Client: The target is arsenate reductase from Bacteroidota: MGKTELITIYHNQSCSKSCNALEVLKQSGKTYEVVEYLADVPTIEDLKTIVAKLKCKPHELIRTNEKVYIAQFKGKDLTDEEWIVAMHENPILIQRPILITRDKGIIARTPEALDNFQKS

The starting nanobody, numbered sequentially, is: EVQLLESGGGLVQPGGSLRLSCAASGFTFSNRFMSWVRQAPGKGPEWVSGISPDGTTTYYADSVKGRFTISRDNSKNTLYLQMNSLRAEDTAVYYCARLKYQFYPDEFGYRGQGTLVTVSS

Backbone model:
Amino acid sequence: MGKTELITIYHNQSCSKSCNALEVLKQSGKTYEVVEYLADVPTIEDLKTIVAKLKCKPHELIRTNEKVYIAQFKGKDLTDEEWIVAMHENPILIQRPILITRDKGIIARTPEALDNFQKS
Amino acid sequence: EVQLLESGGGLVQPGGSLRLSCAASGFTFSNRFMSWVRQAPGKGPEWVSGISPDGTTTYYADSVKGRFTISRDNSKNTLYLQMNSLRAEDTAVYYCARLKYQFYPDEFGYRGQGTLVTVSS
Repeated sequence: MGKTELITIYHNQSCSKSCNALEVLKQSGKTYEVVEYLADVPTIEDLKTIVAKLKCKPHELIRTNEKVYIAQFKGKDLTDEEWIVAMHENPILIQRPILITRDKGIIARTPEALDNFQKS
Repeated sequence: EVQLLESGGGLVQPGGSLRLSCAASGFTFSNRFMSWVRQAPGKGPEWVSGISPDGTTTYYADSVKGRFTISRDNSKNTLYLQMNSLRAEDTAVYYCARLKYQFYPDEFGYRGQGTLVTVSS
């Protein structure tokens, strides 16, 4: 009986923190899968699920140092749904890595965050 | 667009064997955890088996352990289920699935049209 929870990592191989998190998952023995979200772009529904699991506002997931953010979004007062659409259309905006299970999610940018996620 | 196409179902006698195949497209197959789910007439869906992205770890429902073998060929974007020692209670439509939550087949994800397996004398 598969009672093991599946961990989905939203991954960017150009990001060192994302690569570190993936390597930790590979060595952990835990069940995981990978979404390279720049190639396999999350759907609107996927992004709504991600935001719900992270327990954050969509705008908190936005990488504001990106050129597309500065050029098209900076200073604008978008709704939650509009931010979801922005990330769907511009996946480079999505903060990473993101680890998601059925019950929870984190942005795993530190070893401590990753360790705490795996212990729960 | 995600597409999953199952094949290999049919009529077989108890104790017989079948091999199911599933052709996948529209996503990076080798990165995803894949599952087989079955649904018997008048019943809810039942998770049957799962396999890790690289194919090294396999998972089975207790009802099929020792009789079924899941495998994948990432070079062909294909998922397989070898079913041996089939029983009447294995009769169901079998779905290749990329589940949203791998062990909860009643929550939405992607699955194909299914292939019917009938185990009958």

Consultant: Every structure and every effect on binding here is a computer prediction from a modelled interface, not a measurement.

Client: The first trial is F27K, in the binder's CDR1. What happens?

Consultant: Phe27 only grazes the target's Asp40. With lysine, predicted affinity is far lower, and no reliable bound pose emerges. So faint a contact hardly explains this; the ring may instead support the shape of CDR1.

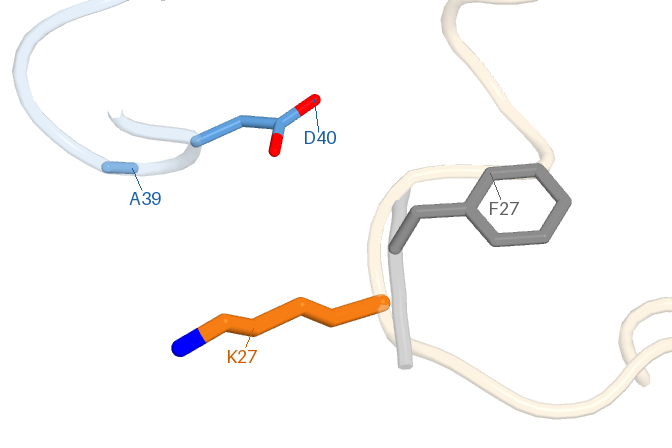
F27K beside target Ala39 and Asp40, with the old side chain gray, the new one orange and target residues blue. Dashes in these pictures mark polar contacts in a single prediction; the text goes by what most predictions agree on, which may be fewer bonds.

Client: What about R32N, in the same loop?

Consultant: Arg32 lies against target Glu33 and forms a salt bridge with it. The change is expected to reduce affinity sharply. The binder can no longer be placed with confidence, plausibly because asparagine lacks both the charge and the reach for that pairing.

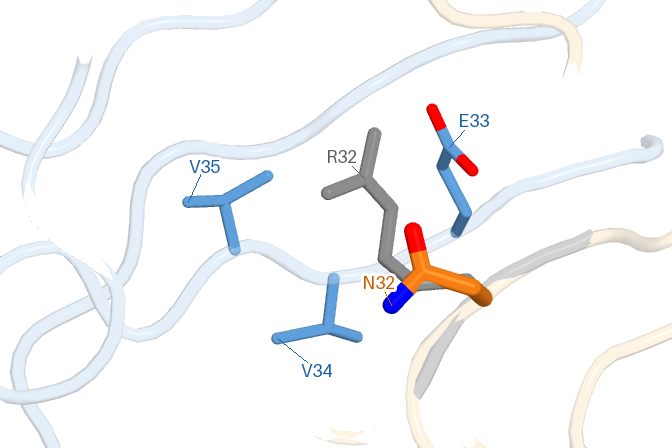
R32N laid onto the earlier design's pose, with target Glu33, Val34 and Val35.

Client: And N31R, next door?

Consultant: Asn31 rests on target Val34, shares a backbone-to-backbone hydrogen bond with it, and also hydrogen-bonds to target Glu36. Predicted affinity is much lower with arginine. There is no dependable pose to inspect, but a long, charged side chain may fit poorly here despite the nearby acid.

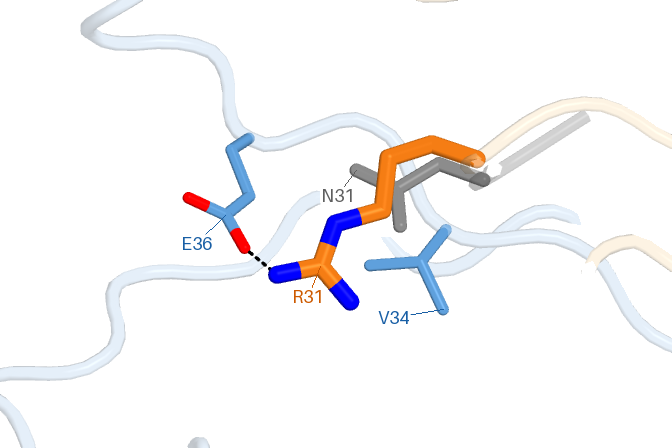
N31R with target Val34 and Glu36.

Client: How does T28H+R32H+Q102M fare?

Consultant: Thr28 hydrogen-bonds to target Asp40, Arg32 pairs with target Glu33, and Gln102 in CDR3 brushes target Thr4 and Leu6. Together the changes are expected to reduce affinity greatly, leaving the pose uncertain. Losing the Arg32 salt bridge is a reasonable suspect, though this trial cannot separate the three.

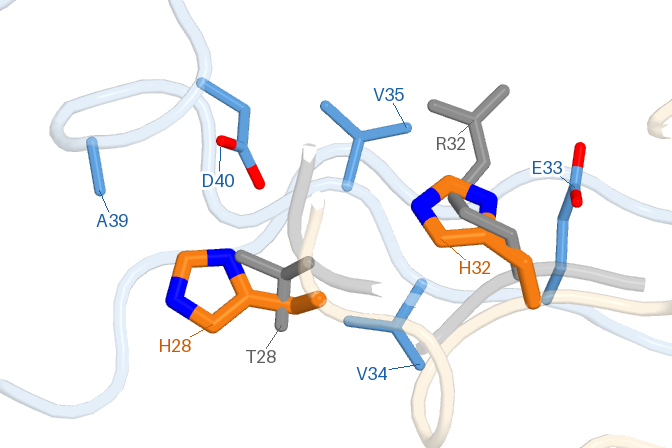
R32H and T28H with target Glu33, Val34, Val35, Ala39 and Asp40.

Client: What does N31K do?

Consultant: It replaces the asparagine that contacts target Val34 and Glu36. Predicted affinity is far lower, again without a trustworthy pose. Lysine and arginine agree, suggesting that this position dislikes long, positive side chains.

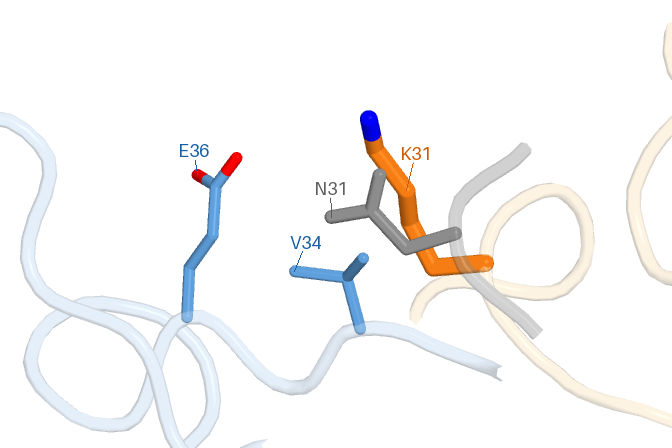
N31K beside target Val34 and Glu36.

Client: What comes of T56I+K100R+F103Y?

Consultant: Thr56 in CDR2 has no stable contact with the target. In CDR3, Lys100 skims target Glu45 and Thr49, while Phe103 leans on target Thr4. Predicted affinity is higher, so this becomes the template, the design that later changes build on.

Arg100 forms a salt bridge with Asp46 on a target helix, Tyr103 touches target Thr4 only lightly, and Ile56 still has no steady partner. The new charge pair may help, but no single change can take the credit.

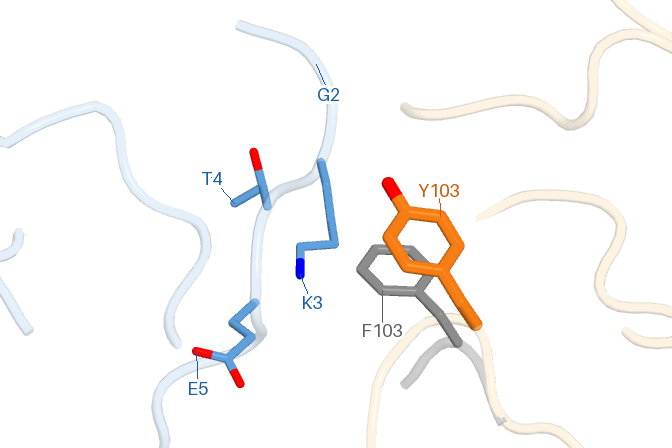
F103Y with target Gly2, Lys3, Thr4 and Glu5.

Client: And Y103E on that template?

Consultant: Tyr103 has just that light contact with target Thr4. Glutamate is expected to reduce affinity. It grazes target Thr4 and Glu5, and although binder Thr28 and Tyr59 gain contacts, CDR3 gives up others: the salt bridges from Arg100 to target Asp46 and from Glu107 to target Arg102, and the packing of Tyr101 against target Thr101. A negative charge near Glu5 may unsettle the loop.

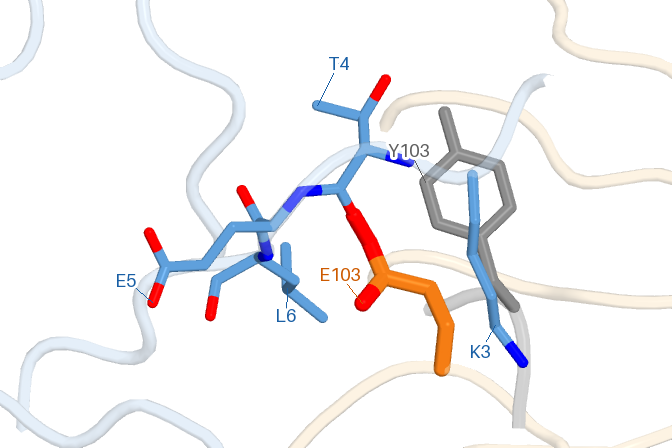
Y103E with target Lys3, Thr4, Glu5 and Leu6.

Client: What about P53I, in CDR2?

Consultant: Pro53 sits against target Glu33. Isoleucine is expected to enhance affinity, and it joins the template. It contacts both Tyr32 and Glu33 on the target's strand, so the larger, branched hydrophobic side chain probably covers this surface better.

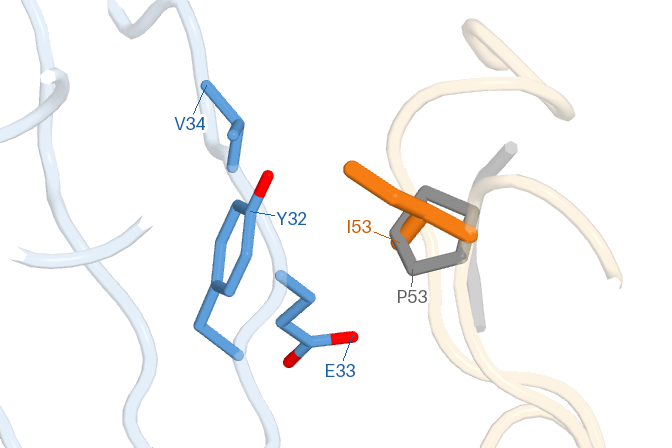
P53I with target Tyr32, Glu33 and Val34.

Client: How does N31M compare?

Consultant: Asn31 has its backbone bond and packing with target Val34, plus the hydrogen bond to target Glu36. Predicted affinity is about the same, and the template keeps asparagine. Methionine preserves both Val34 contacts and lies against Glu36, so the hydrogen bond to that acid appears replaceable.

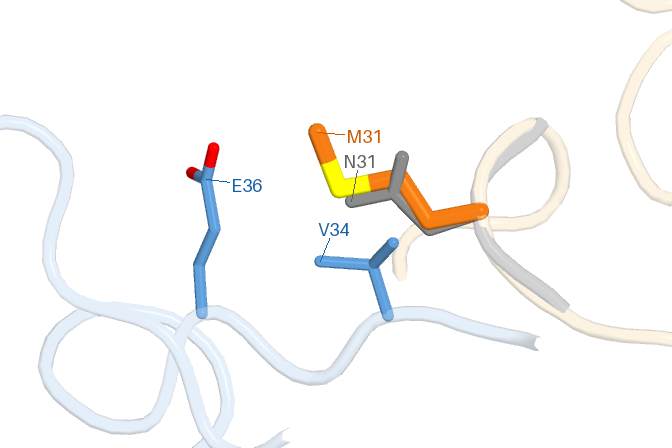
N31M with target Val34 and Glu36.

Client: And N31Y?

Consultant: The starting point is the same asparagine against target Val34 and Glu36. With tyrosine, predicted affinity is lower. It keeps the backbone bond and packs against both residues, just as methionine does, so the contacts don't explain the difference. A rigid ring may be harder to accommodate than a flexible, neutral chain.

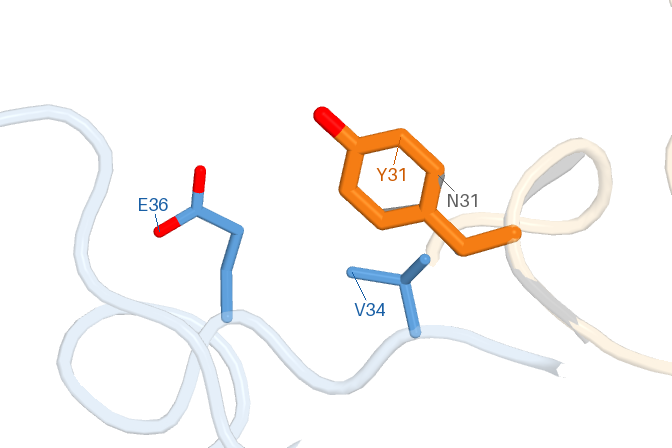
N31Y beside target Val34 and Glu36.

Client: What happens with R100N?

Consultant: Arg100 makes the salt bridge to target Asp46. Expected affinity is essentially unchanged, and arginine stays. Asn100 has no lasting contact with the target, which suggests that the bridge is dispensable and cautions against crediting it for the earlier gain.

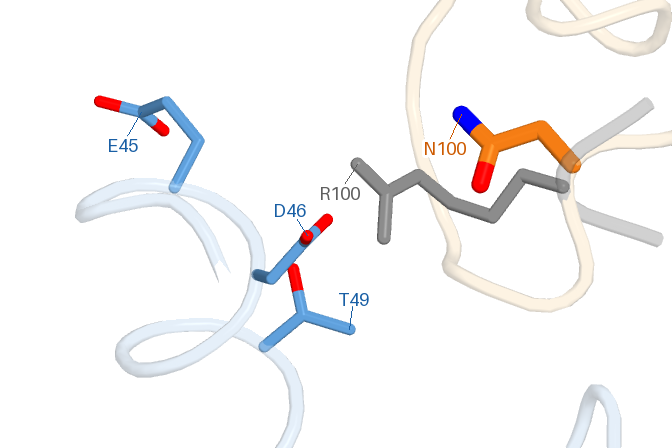
R100N with target Glu45, Asp46 and Thr49.

Client: How about N31G+R32K+Q102F?

Consultant: Asn31 and Arg32 hold the target's strand at Glu33, Val34 and Glu36, while Gln102 skims target Thr4, Glu5, Leu6 and Thr31. This combination is expected to reduce affinity severely, and it yields no convincing pose. Glycine may loosen the loop, lysine may not reproduce arginine's geometry, or phenylalanine may crowd its site; the trial cannot tell which.

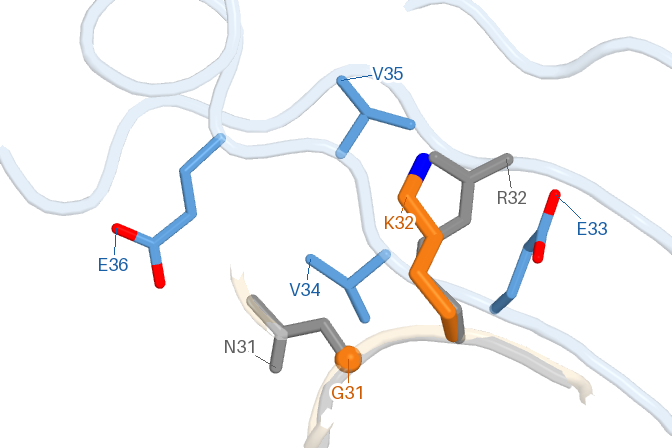
R32K and N31G with target Glu33, Val34, Val35 and Glu36.

Client: And I53S+R100F+Y104T?

Consultant: Ile53 covers target Tyr32 and Glu33, Arg100 pairs with target Asp46, and Tyr104 rests on target Arg102. Predicted affinity is much lower.

The binder shifts position. Ser53 only grazes target Tyr32, Phe100 settles against target Thr4, Glu5 and Leu6, and Thr104 has no steady partner. Binder Arg32 picks up target Val35, while binder Tyr101 leaves target Thr101. Lost packing at position 53 and a ring drawn to another patch could both contribute, but neither is isolated.

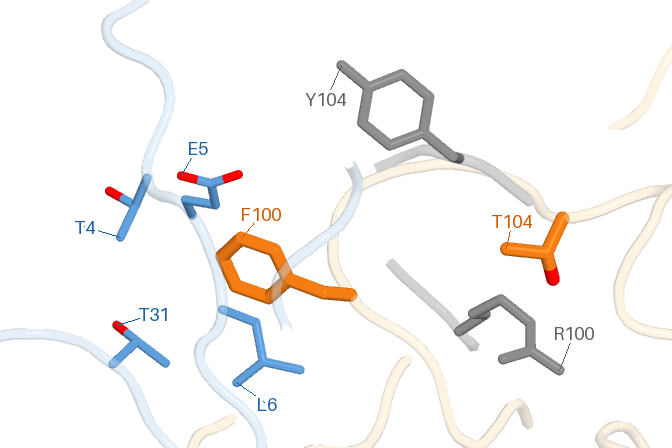
R100F and Y104T, with the old binder laid onto the new pose, near target Thr4, Glu5, Leu6 and Thr31.

Client: What does Y59P do in CDR2?

Consultant: Tyr59 lies against target Thr4 and Thr31, hydrogen-bonding to the latter. Predicted affinity holds about level, and the change is not kept. Proline makes no stable target contact, but binder Arg100 gains packing with target Glu45, and binder Tyr101 with target Lys53. Those gains may offset the loss.

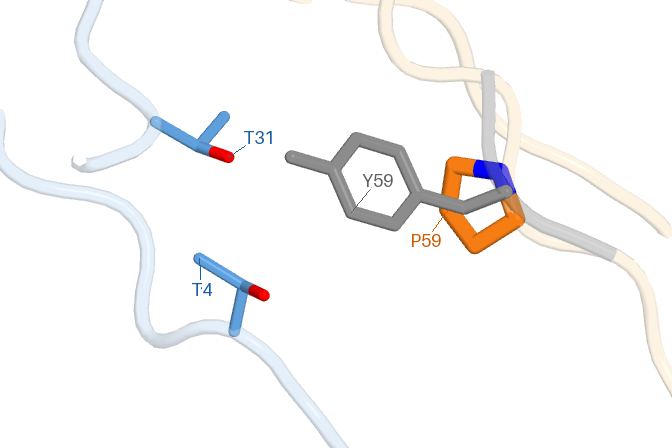
Y59P with target Thr4 and Thr31.

Client: What about Q102L?

Consultant: Gln102 has only glancing contacts with target Thr4, Glu5, Leu6 and Thr31. With leucine, predicted affinity is higher, and the template takes it up. Leu102 nestles against target Thr4 and Leu6. A nonpolar side chain likely suits their methyl groups better than a polar amide does.

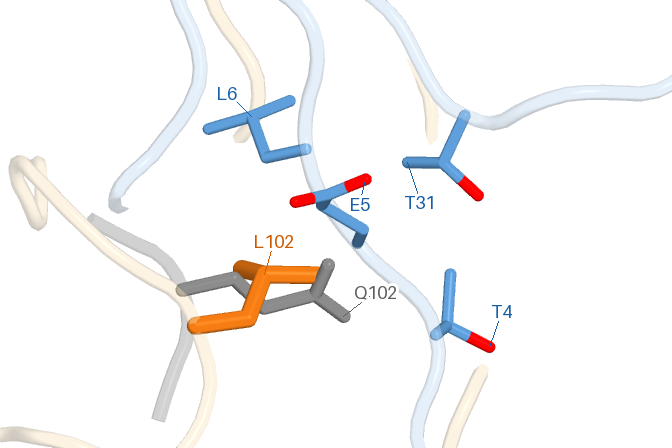
Q102L with target Thr4, Glu5, Leu6 and Thr31.

Client: And Y104T by itself?

Consultant: Tyr104 packs against target Arg102. The change is expected to leave affinity much as it is, so tyrosine remains. Thr104 hydrogen-bonds to that arginine instead, while binder Tyr101 loses its contact with target Thr101. The trade seems roughly even, hinting that Y104T alone was not behind the earlier triple change's decline.

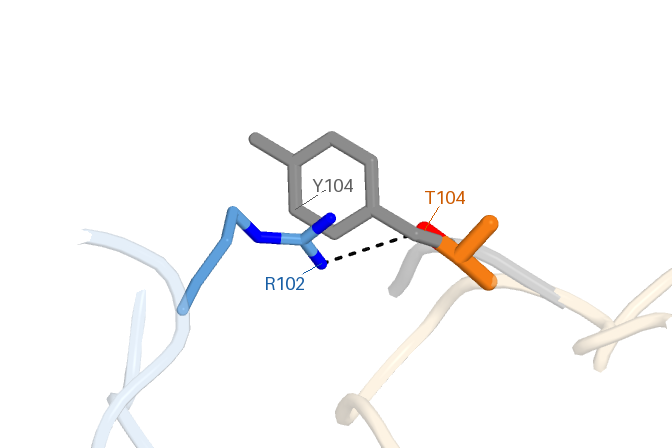
Y104T beside target Arg102.

Client: How does E107Q fare?

Consultant: Glu107 in CDR3 forms a salt bridge with target Arg102. Predicted affinity is about equal, and the template keeps glutamate. Gln107 just brushes the arginine. The bridge may add little, as is common for charge pairs that compete with water.

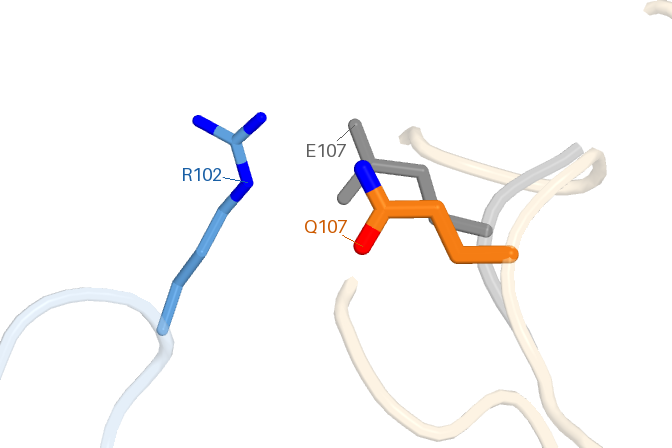
E107Q beside target Arg102.

Client: What about R100D?

Consultant: Arg100 pairs with target Asp46. Aspartate is expected to reduce affinity drastically, and no reliable pose remains. Since neutral asparagine is tolerated here, losing the bridge is unlikely to be the whole cause. Repulsion from target Asp46 and nearby Glu45 is the likelier explanation.

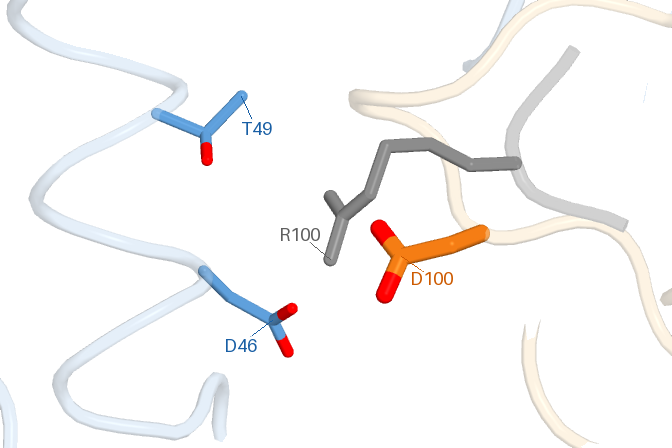
R100D laid onto the earlier design's pose, with target Asp46 and Thr49.

Client: Which design comes out best overall?

Consultant: The template carrying P53I+T56I+K100R+Q102L+F103Y. Its predicted affinity is far higher than the starting design's, and its interface is modelled with confidence. Its sequence is: EVQLLESGGGLVQPGGSLRLSCAASGFTFSNRFMSWVRQAPGKGPEWVSGISIDGITTYYADSVKGRFTISRDNSKNTLYLQMNSLRAEDTAVYYCARLRYLYYPDEFGYRGQGTLVTVSS

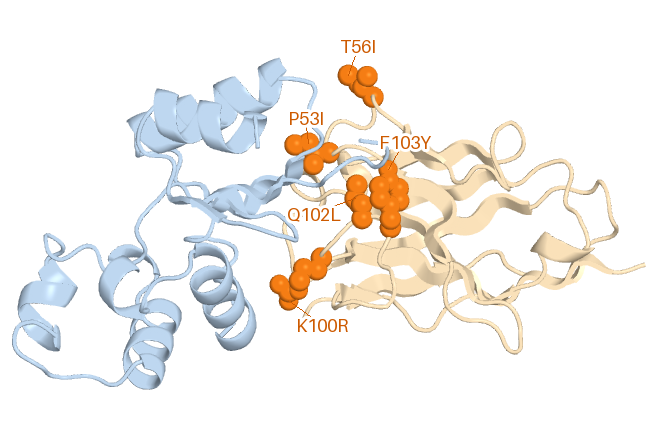
The whole final complex, with the target pale blue, the binder pale orange and side chains that differ from the start as orange spheres.

Client: So what does this target want from a binder?

Consultant: The predictions favor a CDR1 that fits closely along the target's strand. Binder Arg32 pairs with target Glu33, and position 31 bonds backbone to backbone with target Val34, where asparagine or methionine serves. Binder Phe33 covers target Leu6 and Thr31, and Thr28 hydrogen-bonds to target Asp40, though neither is tested alone. Phe27 is worth keeping despite its faint contact.

They also favor aliphatic packing around that core: Ile53 against target Tyr32 and Glu33, and Leu102 against target Thr4 and Leu6. In the final model, binder Tyr103 lies on target Lys3 and Thr4 and bonds to the latter's backbone, while binder Tyr101 rests on target Thr101 and Arg102. Binder positions 59, 104 and 107 each tolerate the replacement tried, and position 100 accepts arginine or neutral asparagine.

The predictions argue against acidic side chains at binder positions 100 and 103, lysine at 27, and arginine, lysine or tyrosine at 31. They also favor leaving Arg32 in place, since every trial that replaces it has far lower predicted affinity.